Engineer: The target is a PH domain-containing protein, with this sequence: MTEQDREKWMARFQVRLAMQPGVDRTVVLRAVKDVAGHCAVTGEHPRAAFGDPDAYAVRAAARLVPADRAARAERHGKVRDAIDSVRKKAGDLSGL

The starting minibinder is: SRKEIINVIRNLSVVYEEAGGDKEKQRRRRKNVSDEIIESLSGKLPKNSMEFVRKILKKLRDQSTAEEFLSLLEKILS

The predicted pose of the binder on its target:
């Protein structure tokens, strides 16, 4: 597998993900970083690690869109007490 | 619609700015993403809408940063 094949997989994944319902720039950036980070650590081609880019875009959106909406709702809570609750949950999000 | 298409392109602006590449890698990423947008929309839009998409992608390909890309996109929308 060539570097160009990796780049083409990533481009298709990004575009298909951006077209999924509810996906915004935050979701796209997170997903790209997750795939790139995994491949950098493991040396795997993203097709070997994640399969077909179209199918994985559907699965990634299904996982990441609800998580993004929950995190955004927590941030839009403007009271100090809500911020304290988000700090406890943010520890879990940093583990992603 | 035009608004939906622009939102998809806006959502992809962060990947034009992703760190870790030299200028040639950035140009390849932009070309690959542009080609995939065109392929994904091919046959799903009227020819005039596809020409609009191609013109936008051509103008945006040469932006150096996500900030420049978003600024140009906002000017196109106004």
């Amino acid at each position: 597998m060539t570097e160009q094949d990796r780049e083409k997989w990533m481009a298709r994944f990004q575009v298909r993900l951006a077209m999924q319902p509810g996906v915004d720039r935050t979701v796209v950036l997170r997903a790209v970083k997750d795939v790139a980070g995994h491949c950098a650590v493991t040396g795997e081609h993203p097709r070997a690690a994640f399969g077909d880019p179209d199918a994985y875009a559907v699965r990634a959106a299904a996982r990441l869109v609800p998580a993004d909406r929950a995190a955004r709702a927590e941030r839009h809570g403007k009271v100090r007490d809500a911020i304290d609750s988000v700090r406890k949950k943010a520890g879990d999000l940093s583990g992603l | 619609s035009r608004k939906e298409i622009i939102n998809v392109i806006r959502n992809l602006s962060v990947v034009y700015e992703e760190a870790g590449g030299d200028k040639e890698k950035q140009r390849r990423r932009r070309k690959n993403v542009s080609d995939e947008i065109i392929e994904s929309l091919s046959g799903k839009l009227p020819k005039n809408s596809m020409e609009f998409v191609r013109k936008i992608l051509k103008k945006l390909r040469d932006q150096s940063t996500a900030e420049e890309f978003l600024s140009l996109l906002e000017k196109i929308l106004s």

All structures and effects here come from computation, not from experiment.

What does p.Ile37Gln do to the binder?

Analyst: It is predicted to bind far worse, so the start remains the running best. Ile37, in the binder's second helix, rests against target Val15, whereas the glutamine variant has no reliable placement. A polar amide probably suits that hydrophobic spot poorly.

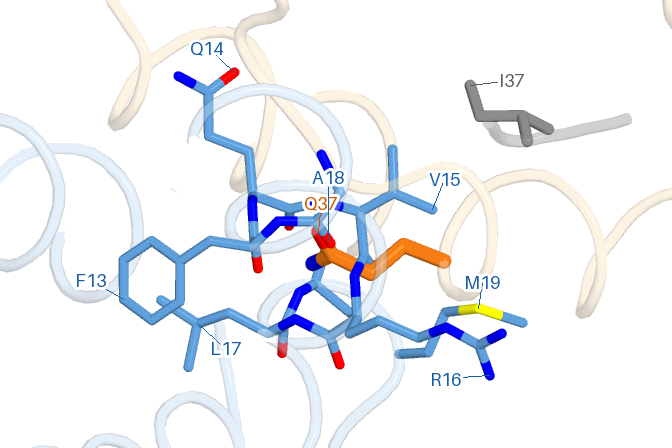
The p.Ile37Gln variant overlaid on the earlier pose near target Val15 and Met19, with the old side chain gray, the new one orange and target residues blue. Only one of the repeated predictions is pictured each time, with dashes for its possible hydrogen bonds; the text goes by what most predictions agree on, which may be fewer bonds.

Engineer: And p.Val15Glu + p.Leu70Ile?

Analyst: This is a much poorer predicted binder. Binder Val15, in the first helix, only grazes target Gln14, as Leu70, in the fourth, grazes target Arg25. The variant cannot be docked with confidence, and those light contacts don't reveal which substitution matters.

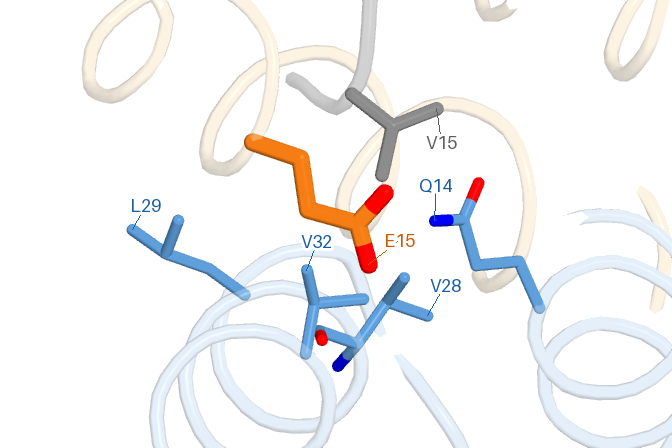
The p.Val15Glu substitution overlaid on the earlier pose, near target Gln14, Val28 and Leu29.

Engineer: How does p.Asn11Met + p.Val33Asn fare?

Analyst: It is predicted to bind worse. In the first helix, Met11 keeps asparagine's contact with target Ala18 and adds Asp24 and Arg25. In the second, Asn33 trades valine's packing against target Ala11 for a hydrogen bond to Gln14. The binder shifts, and its Val14 leaves target Leu29, so lost hydrophobic packing may outweigh the gains.

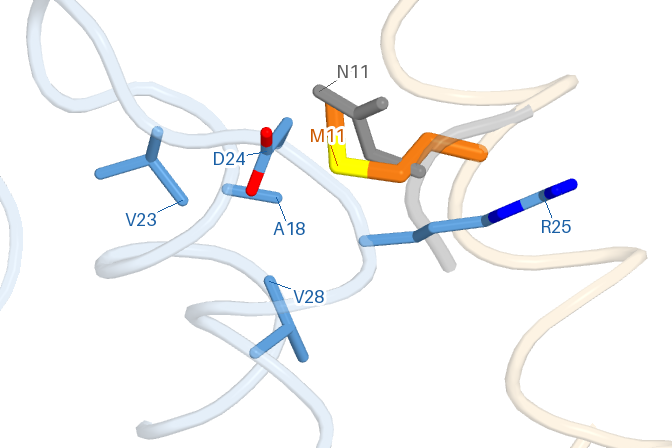
Position 11 in p.Asn11Met, with target Ala18, Asp24 and Arg25.

Engineer: What about p.Leu12Arg + p.Glu36Lys?

Analyst: Predicted binding is far worse, with no trustworthy pose. Leu12, in the first helix, brushes target Gln14. Glu36, in the second, lies against target Ala11, Arg12 and Val15 and forms a salt bridge with that arginine. Lysine would plausibly turn attraction into repulsion, though Leu12 changes too.

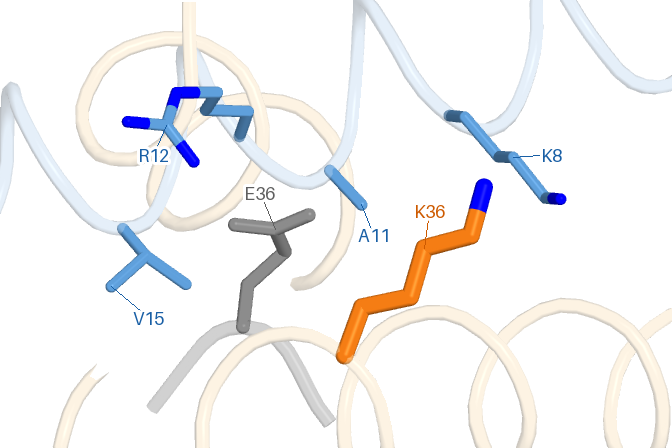
The p.Glu36Lys substitution overlaid on the earlier pose, beside target Ala11, Arg12 and Val15.

Engineer: What happens with p.Leu70Gln?

Analyst: It is predicted to bind about as well and is not kept. Glutamine skims target Arg25 just as leucine does, while binder Leu41 gains contact with target Met19. This peripheral position seems to tolerate a polar side chain.

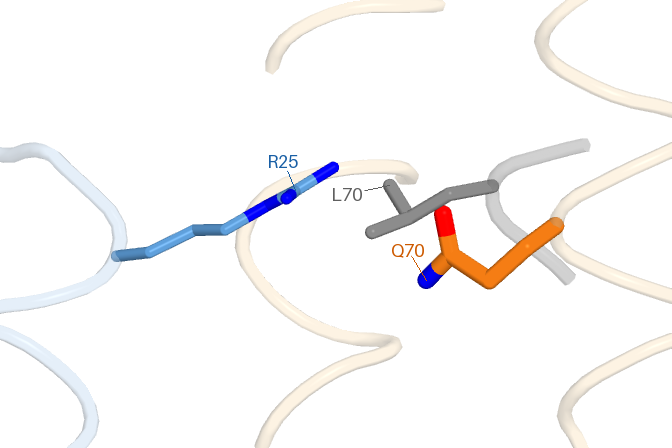
Position 70 in p.Leu70Gln, with target Arg25.

Engineer: And p.Ile37Lys?

Analyst: That makes a far poorer predicted binder, without a dependable docking position. Neither lysine nor glutamine can stand in for isoleucine, which suggests that target Val15 needs a hydrophobic partner here.

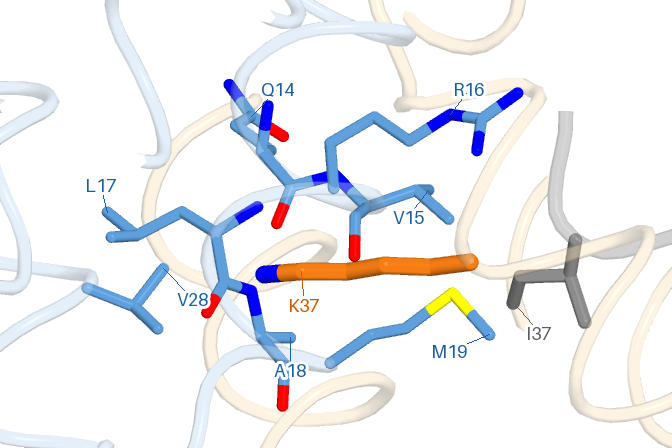
The p.Ile37Lys substitution overlaid on the earlier pose, near target Val15, Arg16 and Met19.

Engineer: What comes of p.Asn32Ser + p.Glu36Thr?

Analyst: The pair is predicted to bind worse. Ser32, in the second helix, stays at the fringe near target Glu7 and Ala11. Thr36 still meets target Arg12 and Val15 but loses the Ala11 contact and the salt bridge, a likely cost. Binder Arg29 also replaces Arg28 as the partner of target Glu7, and binder Ser40 slips off target Met19.

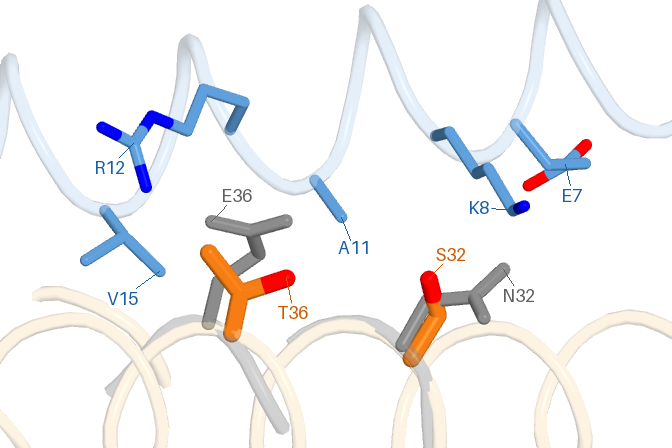
The p.Asn32Ser + p.Glu36Thr substitutions, with target Glu7, Ala11, Arg12 and Val15.

Engineer: Does p.Glu18Asp matter?

Analyst: Predicted binding is essentially unchanged, so the running best stands. Glu18, in the first helix, only just reaches target Val32, and the shorter aspartate makes no lasting contact. That touch apparently contributes little in this design.

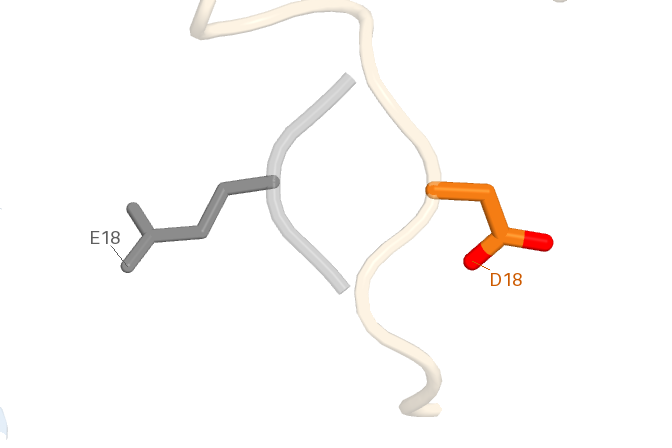
The p.Glu18Asp substitution, with the old binder overlaid on the new pose and no target residue near enough to draw.

Engineer: How about p.Val8Ala + p.Val15Lys?

Analyst: It is predicted to bind much worse, and its placement is uncertain. Val8, in the first helix, nestles against target Ala18 and Met19, and alanine would offer less hydrophobic surface. But both variants that put a charge at binder position 15 fare badly, so that could also contribute.

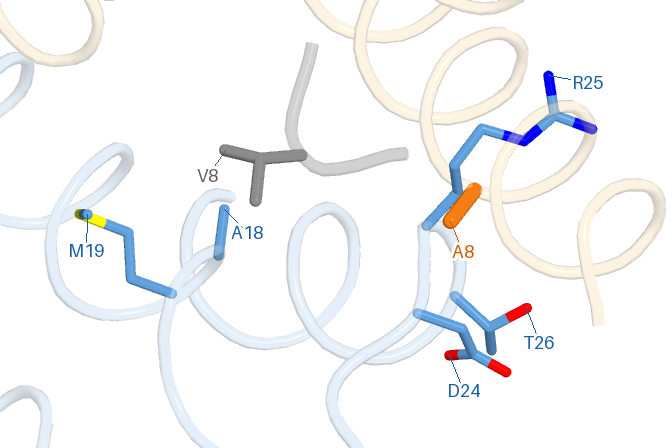
The p.Val8Ala substitution overlaid on the earlier pose, near target Ala18 and Met19.

Engineer: And p.Glu36Gly + p.Leu70Met?

Analyst: This is a poorer predicted binder. Gly36 gives up the salt bridge and packing, keeping only a faint touch on target Val15, while Met70 makes no consistent target contact. Since position 70 tolerates glutamine, glycine is the likelier cause, and it may also destabilize the helix.

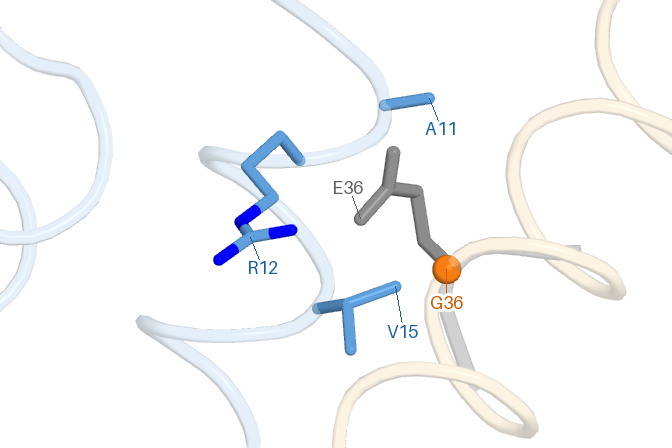
Position 36 in p.Glu36Gly, with target Ala11, Arg12 and Val15.

Engineer: What does p.Leu12His do?

Analyst: It is predicted to bind worse. Both side chains make only light contact with target Gln14, so the contacts don't explain the drop. Perhaps a polar ring fits less well than leucine near target Val15 and Ala18.

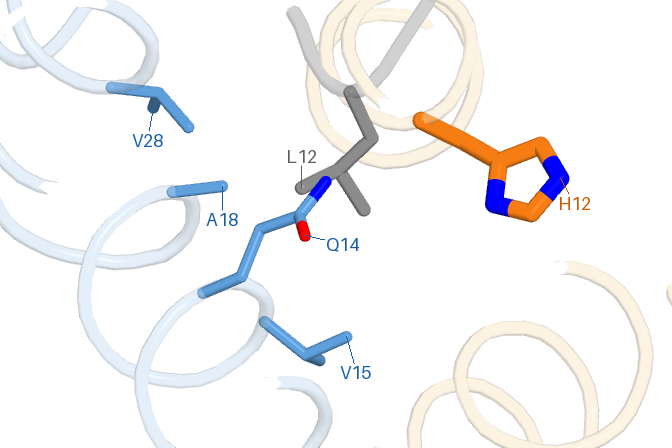
Position 12 in p.Leu12His, with target Gln14, Val15, Ala18 and Val28.

Engineer: What about p.Leu12Asp + p.Glu39Lys?

Analyst: The prediction is far worse, and no convincing complex emerges. Glu39, in the second helix, sits just within reach of target Arg12, which might repel lysine. Aspartate may also hurt, as every polar replacement for Leu12 appears in a poorer predicted binder.

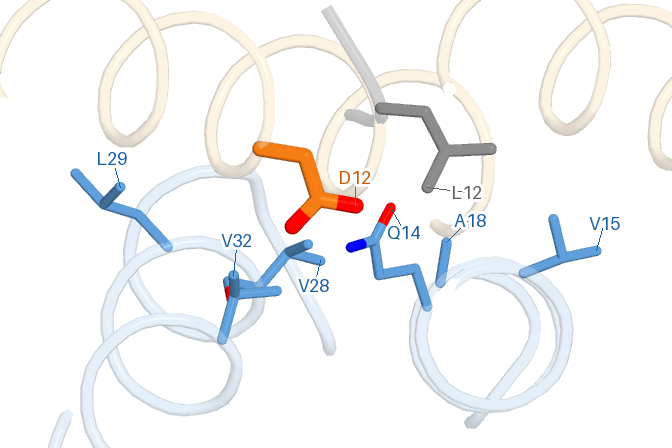
The p.Leu12Asp substitution overlaid on the earlier pose, near target Gln14, Val15 and Ala18.

Engineer: How does p.Glu17Asp + p.Arg30Ala turn out?

Analyst: It is a better predicted binder and becomes the running best. Glu17, in the first helix, has no stable partner, but Asp17 forms a salt bridge with target Arg25 and leans on Leu29. Position 30, in the second helix, stays off the target either way. Binder Ser13 gains a backbone hydrogen bond with target Arg25 and binder Glu18 settles against target Val32, while binder Ser40 loosens from target Met19. The shorter acid may be better placed for the arginine, though neither substitution is tested alone.

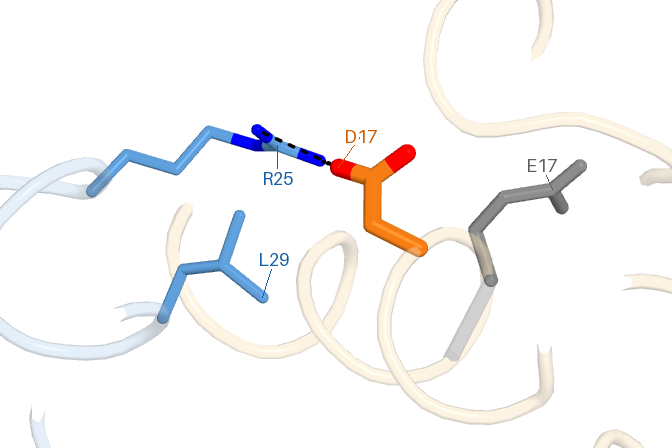
Position 17 in p.Glu17Asp, with target Arg25 and Leu29.

Engineer: And adding p.Ser40Glu to that?

Analyst: It is predicted to bind better and is carried forward as the running best. Ser40, in the second helix, only brushes target Val15, Arg16 and Met19. Glutamate forms a salt bridge with Arg16 and lies against Met19, so both its charge and its length probably help. Binder Asn11 also takes over from Asn7 in hydrogen bonding to the target backbone at Ala18 and Val23.

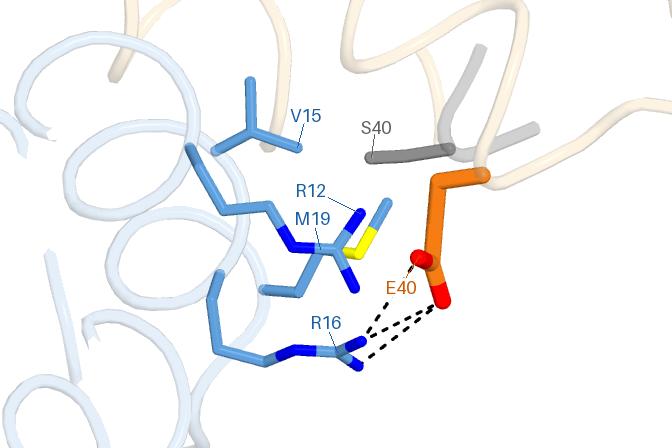
Position 40 in p.Ser40Glu, with target Val15, Arg16 and Met19.

Engineer: What does p.Asn7Arg do?

Analyst: Predicted binding stays about level, so it is not adopted. Asn7, in the first helix, now lacks a regular partner, whereas arginine hydrogen bonds to the target backbone at Ala18, Met19, Gln20 and Val23. The cost of immobilizing and desolvating a long, charged side chain may cancel the gain.

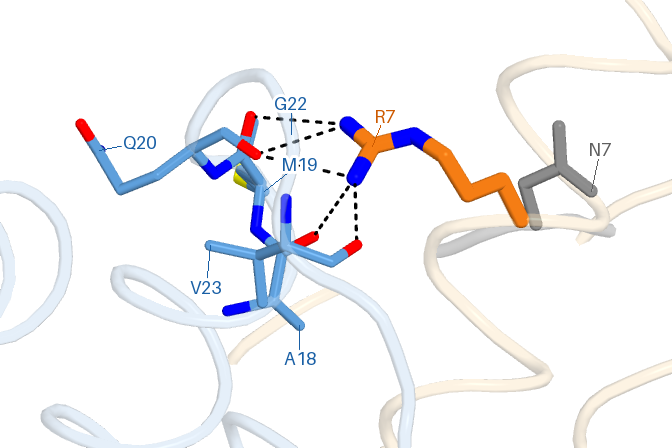
Position 7 in p.Asn7Arg, with target Ala18, Met19, Gln20 and Val23.

Engineer: And p.Val14Leu + p.Glu36Arg?

Analyst: This variant is predicted to bind far worse. Leu14, in the first helix, keeps valine's contacts with target Val28 and Leu29. Arg36 finds a salt bridge with target Asp54 but loses the one with Arg12, and brings positive charge close to both Arg12 and Arg16. The binder moves, and its Asn11 loses the hydrogen bonds to target Ala18 and Val23. Repulsion is a plausible cause, though the bulkier leucine may contribute.

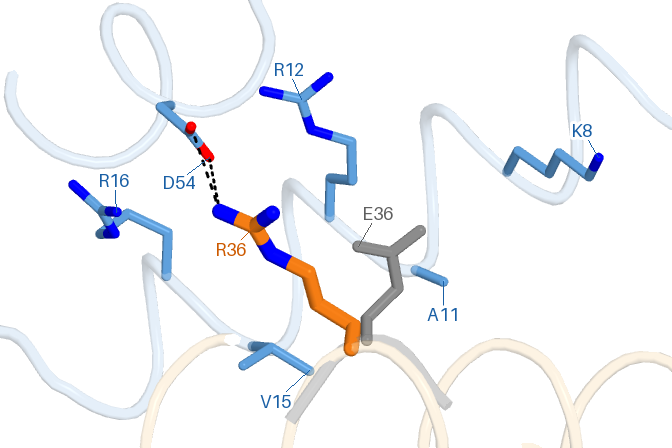
Position 36 in p.Glu36Arg, with target Arg12, Arg16 and Asp54.

Engineer: Which design is best overall?

Analyst: The one carrying p.Glu17Asp + p.Arg30Ala + p.Ser40Glu. It is a far better predicted binder than the start, with a confidently modelled interface. Its sequence is: SRKEIINVIRNLSVVYDEAGGDKEKQRRRAKNVSDEIIEELSGKLPKNSMEFVRKILKKLRDQSTAEEFLSLLEKILS

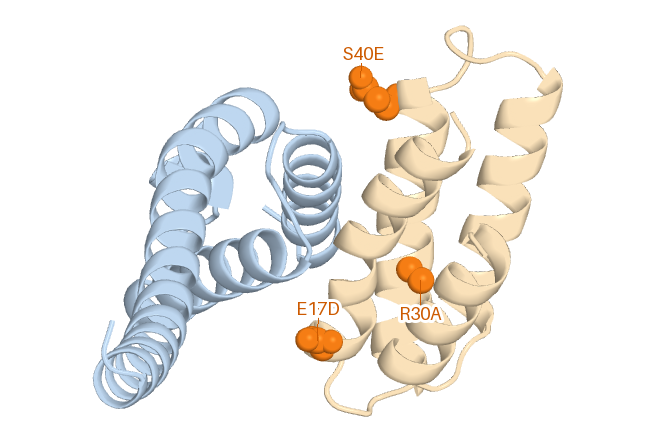
The final complex, with the target pale blue, the binder pale orange and side chains that differ from the start as orange spheres.

Engineer: What does this target want from a binder?

Analyst: The predictions favor hydrophobic packing flanked by acids, mostly from the binder's first two helices. Binder Val8, Leu12, Ile37 and Leu41 cover the target patch formed by Val15, Ala18 and Met19, while binder Val14 meets target Val28 and Leu29, and binder Val33 meets target Ala11. Binder Asp17, Glu36 and Glu40 pair with target Arg25, Arg12 and Arg16, respectively. Binder Asn11 supplies hydrogen bonds to the target backbone, and binder Arg28 and Arg29 pair with target Glu7.

The predictions argue against polar replacements for binder Ile37 or Leu12. They also disfavor removing or reversing the charge at position 36 and adding charge at position 15, although that evidence comes only from paired substitutions. Binder positions 7, 18 and 70 each accept a change with little predicted effect, and extra contacts alone do not ensure a better predicted binder.